Biochemist: The site is a helical surface on the 50S ribosomal protein L22 from a Chloroflexota bacterium, where lysines and glutamates lie among greasy side chains. A nanobody has to cover the nonpolar parts without stranding the charges.

The target sequence is MKAISKNIGISSKKLKPYIDLVRDKNINEALVLLKYQKSPAAFEIHKTIESAIANAKDLLIPGLENLKINEIYANQGTTLKRWRAAARGRPGTFNHPTSHIVVKLSE

The starting nanobody is QVQLVESGGGLVQPGRSLRLSCAASGYTLDGQLMAWYRQAPGKQRELVASIGYFGTAKYADSVKGRFTISRDNGKNTVYLQMNSLKPEDTAVYYCNVIIYDYWGQGTQVTVSS

This is the structural model for those sequences.
């Protein structure tokens, strides 16, 4: 049971503490831990875990309450270079780091 | 004991709206992944909509733009607003707590001329 959140506008470095917080935990515990972090990074990981649970439900996996976070990691995604019309005459190229969050559940 | 009770079903003409409610007792829906499923006679039960803890909703392609799932945690209730109903939406609609697989008894929705 797997989900991937692609092109999340948060660096993998910022995601890592929350990934480490929930690795190998039961899904209920993981969702509760992330709920209390009140951070955009934790929110994106929470949403990816929810997607993995929904995928497990679609596969008719029994006993969803017993699932654990078997693998979770963030890979560096595409770095978007953004050109913007410069306010105040300043040209700007921004590196907008993205990450892919991968969650795999197991019984 | 956990009970989920759906209400709000009925017979309506095509193009009309209904709002389904799912009230829980013996269980707090706050923080839970919730879903609406439907089952037409002779068909497999299918997902209609789901809603996560932070309010992120997902919809079956057949209902996108017409149905809206929502929750009111103060009333321990999940809703399905169904607009622009079609005869193809005729089914028994069930509320579900995704992780623990709790189901209600269902409410009949019939859309016909």

How should I read the results?

Structural biologist: All structures and outcomes here are computed predictions about the interface, not measurements. Numbering runs sequentially along each chain, with no antibody scheme. Each step is compared with the template, the best design so far.

Biochemist: We begin with I98→D in CDR3, where the isoleucine rests against the target's K57. I claim the variant binds better. Do you agree?

Structural biologist: No, it is predicted to bind far worse, with no reliable pose. Aspartate beside lysine sounds attractive, but this position probably needs nonpolar contact with the lysine's hydrocarbon stem.

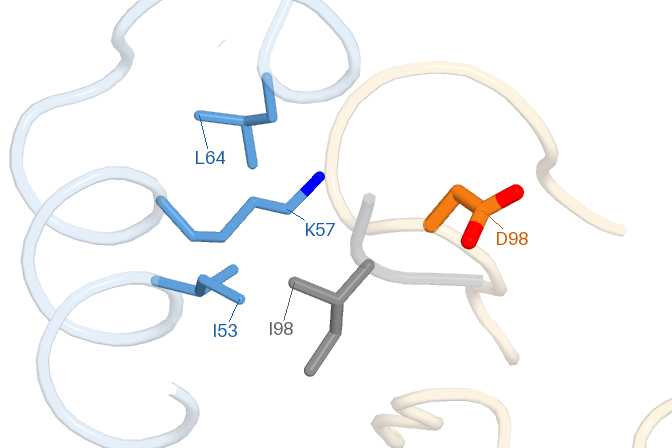
I98→D laid onto the template's pose near target I53, K57 and L64, with the old side chain gray, the new one orange and target residues blue. Here and below, any dashes link polar atoms that lie close in one sampled model; a bond that most other predictions lack is treated as absent in the text.

Biochemist: In CDR2, Y53 lies against target K35 and H46 and hydrogen-bonds through backbone to target E50, while F54 meets target F43 and H46. What does Y53→T + F54→R do to affinity?

Structural biologist: It lowers predicted affinity sharply, and the nanobody finds no convincing placement. Losing both rings likely removes a broad contact surface, though I can't divide the blame.

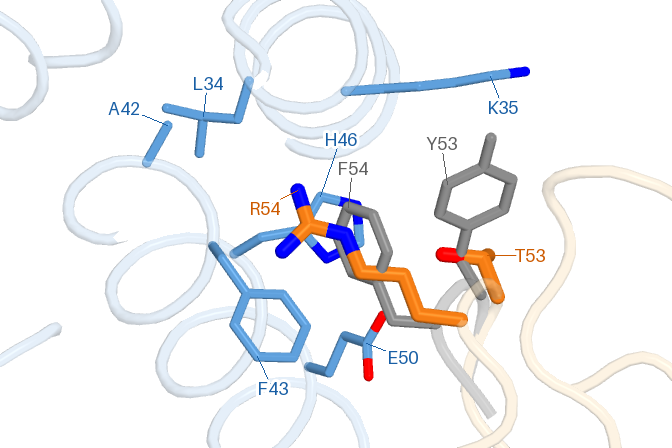
Y53→T + F54→R laid onto the template's pose near target K35, F43, H46 and E50.

Biochemist: L29 in CDR1 has no steady contact, L33 touches target E50 and I53, and I99 in CDR3 touches target I27, I53 and E65. What's the outcome of L29→F + L33→Q + I99→M?

Structural biologist: A predicted improvement, so this becomes the template. Q33 stays against target E50 and hydrogen-bonds to its backbone. M99 reaches target I27, N28, L64 and E65, while F29 makes no lasting contact. The new bond and methionine's flexible reach may both help, but no mutation is isolated.

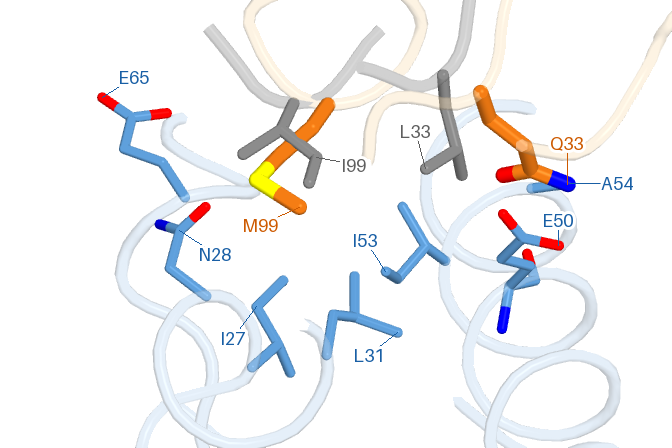
I99→M and L33→Q among target I27, N28, E50, I53 and E65.

Biochemist: G31 in CDR1 grazes target L31, and K58 in CDR2 has no regular partner. Would G31→F + K58→E compromise the hold?

Structural biologist: Yes, severely in the prediction, which gives no dependable pose. The old contacts don't explain it; perhaps the loop needs glycine's small size or flexibility.

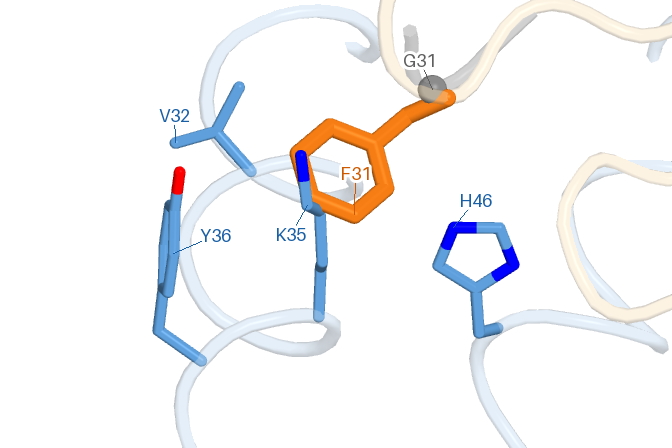
G31→F laid onto the template's pose near target V32, K35, Y36 and H46.

Biochemist: D30 in CDR1 forms a salt bridge with target K35. Y53 meets that lysine and target E50, and I98 meets target K57. Suppose I say D30→E + Y53→L + I98→L binds better.

Structural biologist: I disagree; modelled binding is much worse and the pose uncertain. Charge and hydrophobicity are broadly preserved, which suggests that length or shape matters at one or more of these positions.

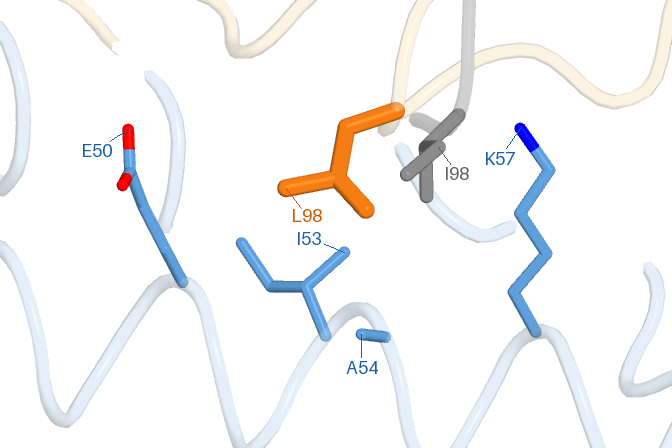
I98→L beside target E50, I53, A54 and K57.

Biochemist: Q33 bonds to the backbone of target E50, and M99 spans target I27, N28, L64 and E65. How does Q33→A + M99→L affect affinity?

Structural biologist: Predicted affinity drops steeply, and no clear pose emerges. Alanine has no side-chain hydrogen bond to offer, and leucine is shorter and branched. Either could be responsible.

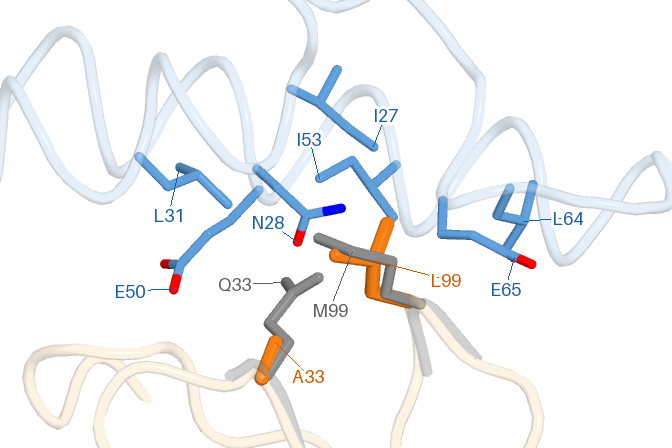
M99→L + Q33→A laid onto the template's pose near target I27, N28, E50, L64 and E65.

Biochemist: T56 in CDR2 only brushes target K47. What comes of T56→N?

Structural biologist: Better predicted binding, and it joins the template. N56 settles against target K47 and hydrogen-bonds to target E50. This mutation stands alone, so it earns the credit, probably because the amide reaches a polar partner that threonine misses.

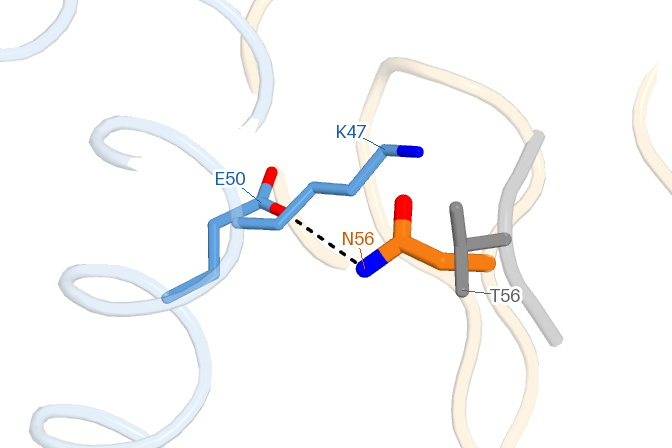
T56→N beside target K47 and E50.

Biochemist: In CDR3, N96 hydrogen-bonds to target K57, D101 forms a salt bridge with it, and M99 covers the patch around target I27. Would N96→E + M99→V + D101→A weaken the hold?

Structural biologist: Yes, a large loss is predicted. E96 takes over the salt bridge, while A101 hardly reaches the lysine. V99 trades target N28 for I53, and the binder's D30 gains packing with target K35. One bridge apparently can't replace a bridge plus a hydrogen bond, or valine fills its patch less well.

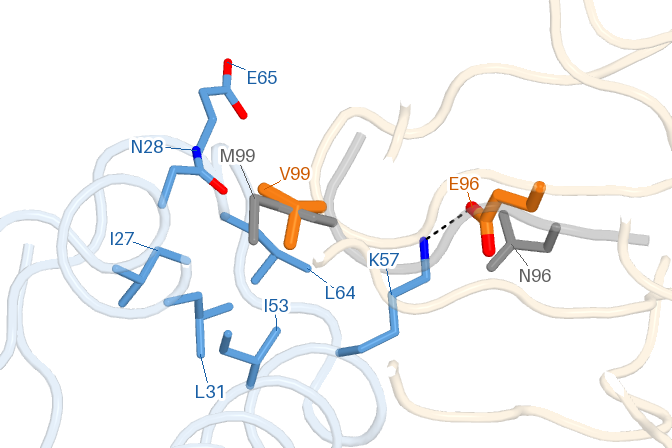
M99→V and N96→E near target I27, N28, I53, K57 and L64.

Biochemist: Back to I98, against target K57. My claim is that I98→M makes a better binder.

Structural biologist: I disagree; it is computed to be far worse. M98 touches target A54 and K57 and adds a backbone hydrogen bond to the lysine, but the binder's framework Y37 loses its contact with that lysine. Isoleucine's compact shape may keep this cluster arranged, so being nonpolar seems insufficient.

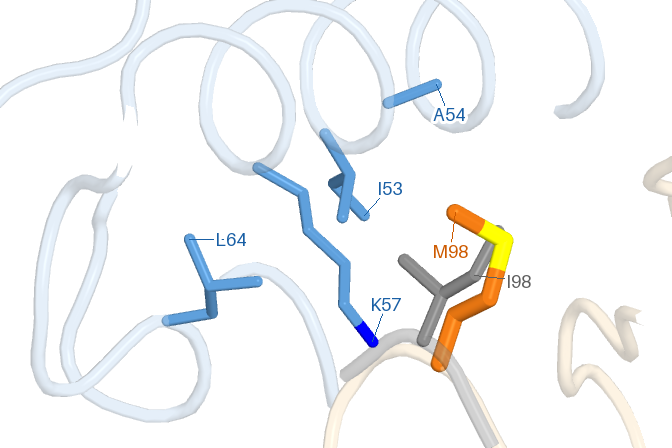
I98→M beside target I53, A54, K57 and L64.

Biochemist: Y53 still meets target K35 and E50, and F54 now lies against target F43, H46 and K47. What does Y53→M + F54→D do to affinity?

Structural biologist: It falls greatly in the model, with no trustworthy pose. Both rings go again, and aspartate probably pays to shed water beside the target's F43.

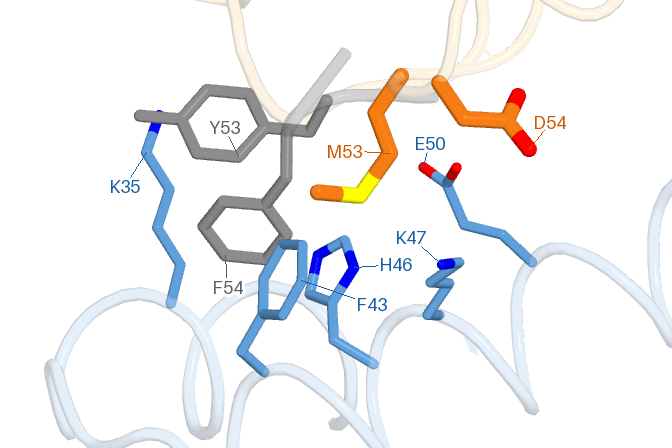
Y53→M + F54→D near target K35, F43, H46, K47 and E50.

Biochemist: G52 in CDR2 skims target E50. Y100 in CDR3 hydrogen-bonds to target N28 and leans on E65, and D101 pairs with target K57. What's the outcome of G52→S + Y100→W + D101→N?

Structural biologist: A large predicted reduction, without a settled pose. The tyrosine hydroxyl and aspartate charge both disappear, and serine may crowd the glycine's space. Any could contribute.

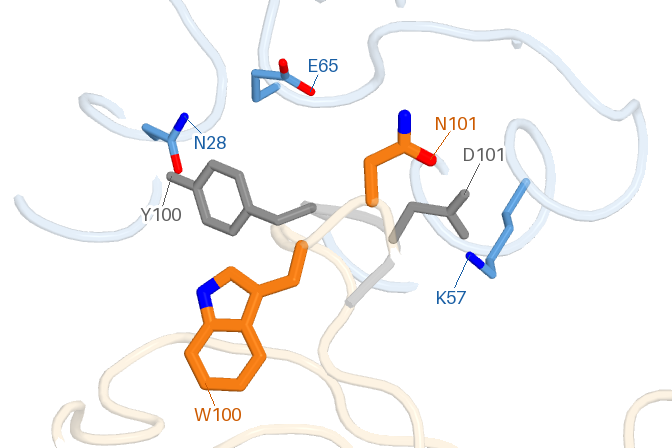
Y100→W and D101→N laid onto the template's pose near target N28, K57 and E65.

Biochemist: Take G52 again, just touching target E50, with F54 on target F43, H46 and K47. Would G52→A + F54→S loosen the hold?

Structural biologist: Yes, it is expected to loosen greatly, and the placement is unreliable. Serine can't cover what the ring covers, though the added methyl at 52 may also cost something.

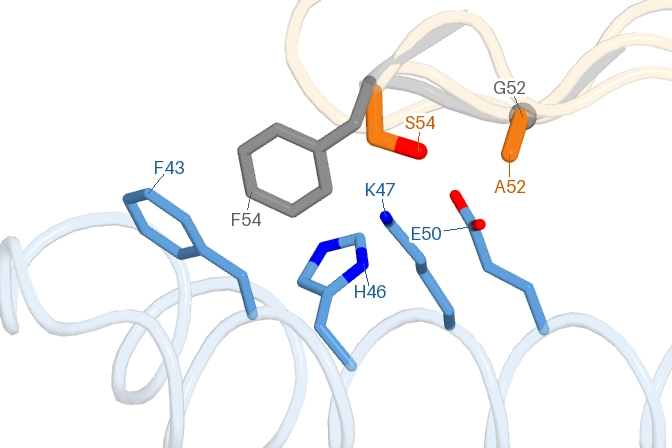
F54→S + G52→A laid onto the template's pose near target F43, H46, K47 and E50.

Biochemist: F54→E + D101→E changes the ring beside target F43 and the acid paired with target K57. I propose it binds better.

Structural biologist: The prediction says far worse, with no credible pose. Position 101 keeps its charge, so I suspect the lost ring, but a longer acid could also misalign the salt bridge.

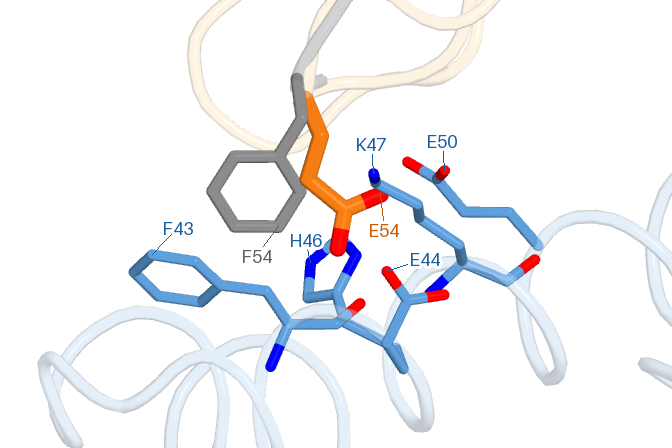
F54→E laid onto the template's pose near target F43, E44, H46, K47 and E50.

Biochemist: What does Q33→Y alone do to affinity, given the glutamine's bond to the backbone of target E50?

Structural biologist: It cuts predicted affinity drastically and leaves the pose unresolved. Leucine and glutamine both fit here, so the rigid ring is probably too bulky, besides giving up the amide.

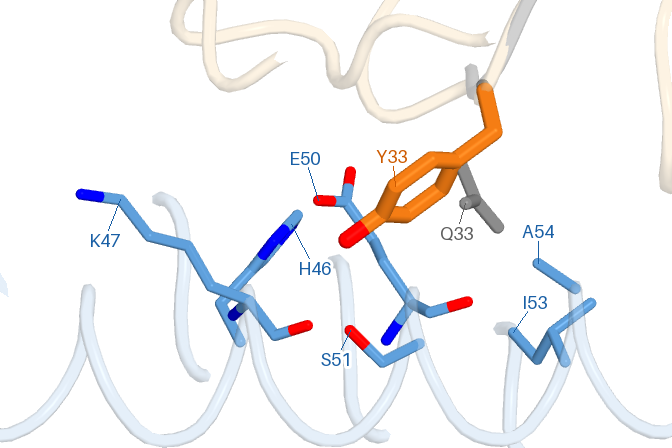
Q33→Y laid onto the template's pose near target E50, S51, I53 and A54.

Biochemist: D30 and Y53 both engage target K35, Y53 and N56 both bond to target E50, and N56 touches target K47. What results from D30→W + Y53→N + N56→Y?

Structural biologist: A steep decline in modelled binding, with no firm placement. A salt bridge, a ring and a useful amide go together, and aromatics added elsewhere apparently don't compensate.

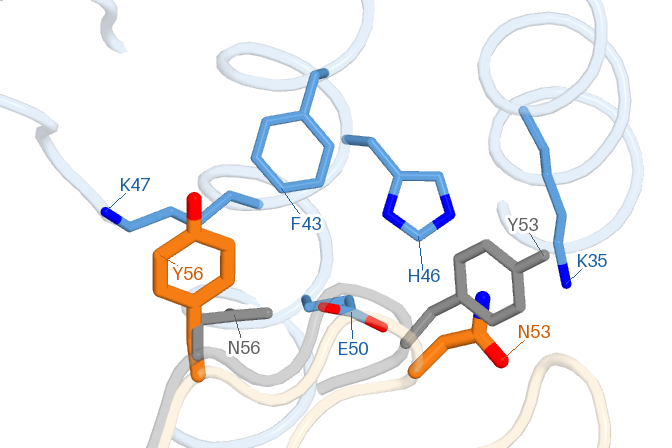
Y53→N and N56→Y near target K35, F43, H46, K47 and E50.

Biochemist: The binder's K58 now grazes target S51, and N96 bonds to target K57. Would K58→F + N96→Y compromise the hold?

Structural biologist: Yes, heavily, according to a prediction that yields no assured pose. Tyrosine may crowd the residues around the target lysine, but I can't exclude an effect at 58.

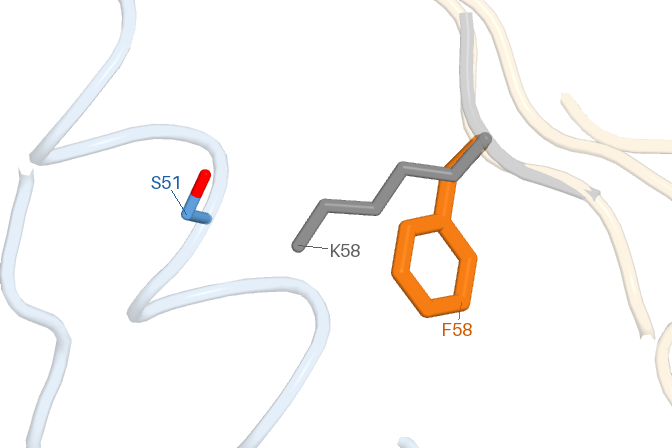
K58→F laid onto the template's pose near target S51.

Biochemist: G31 now has no steady partner, Q33 bonds to target E50, and M99 sits by target I27 and L64. I claim G31→P + Q33→A + M99→L binds better.

Structural biologist: I disagree; predicted binding is much poorer and the pose doubtful. The latter two mutations already fare badly together, so we learn little about proline, except that it offers no rescue.

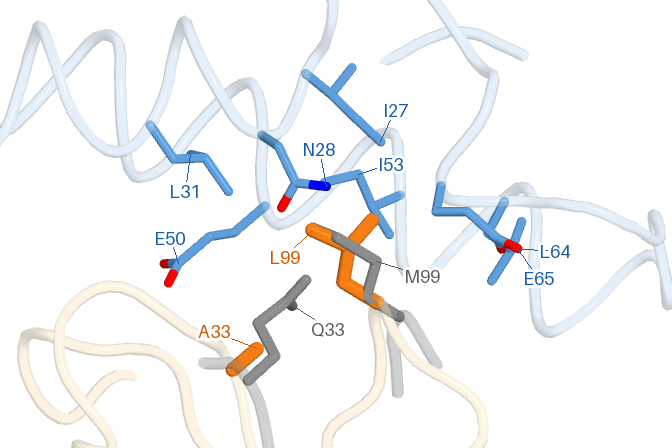
M99→L and Q33→A near target I27, N28, E50, L64 and E65.

Biochemist: Y53 rests on target K35 with its backbone bond to target E50, while A57 in the binder's CDR2 has no lasting contact. What does Y53→W + A57→T do to affinity?

Structural biologist: It raises predicted affinity, and both mutations enter the template. W53 keeps the same partners, T57 stays off the target, and the binder's F54 loses target K47. The contacts don't explain the gain. A broader ring may cover the K35 stem better, or threonine may act indirectly.

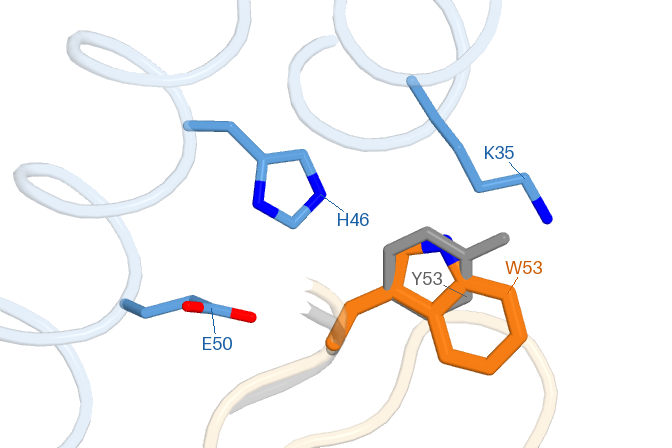
Y53→W beside target K35, H46 and E50.

Biochemist: G52 lies just within reach of target E50, and I98 and D101 both engage target K57. What's the outcome of G52→K + I98→S + D101→I?

Structural biologist: A major predicted reduction, with no convincing pose. The target lysine loses both a nonpolar neighbor and its countercharge, and a long side chain at 52 may not fit.

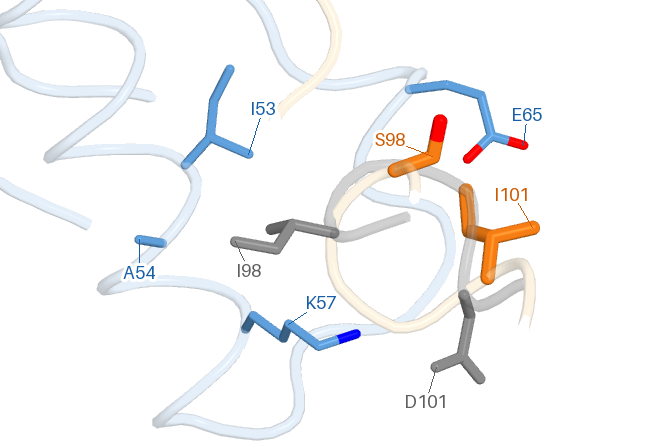
I98→S and D101→I laid onto the template's pose near target I53, A54, K57 and E65.

Biochemist: Which design comes out best overall?

Structural biologist: The one carrying L29→F + L33→Q + Y53→W + T56→N + A57→T + I99→M. It is predicted to bind far better than the start, though its modelled interface is only moderately confident.

Its sequence is QVQLVESGGGLVQPGRSLRLSCAASGYTFDGQQMAWYRQAPGKQRELVASIGWFGNTKYADSVKGRFTISRDNGKNTVYLQMNSLKPEDTAVYYCNVIMYDYWGQGTQVTVSS

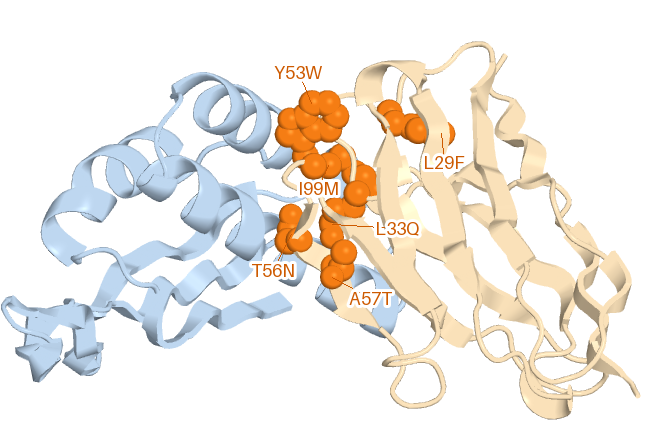
The whole final complex, with the target pale blue, the binder pale orange and side chains that differ from the start as orange spheres.

Biochemist: So what does this target want from a binder?

Structural biologist: The predictions favor meeting its lysines at both stem and tip. Target K57 takes nonpolar contact from the binder's I98 and Y37, a hydrogen bond from N96 and a salt bridge from D101. Target K35 takes the acid D30 and the rings of W53 and F54, with F54 also covering target F43 and H46.

Around target E50, they favor neutral hydrogen bonding, from the amides of Q33 and N56 and through backbone at W53. Flexible, nonpolar M99 suits the patch at target I27 and L64, with Y100 bonding to target N28 alongside.

The clearest things to avoid are aspartate or methionine at binder position 98 and tyrosine at 33, each unfavorable alone. With less certainty, because those mutations come in groups, the predictions also disfavor losing the rings at 53 and 54, replacing the glycines at 31 and 52, or disturbing the polar partners of the target's lysines.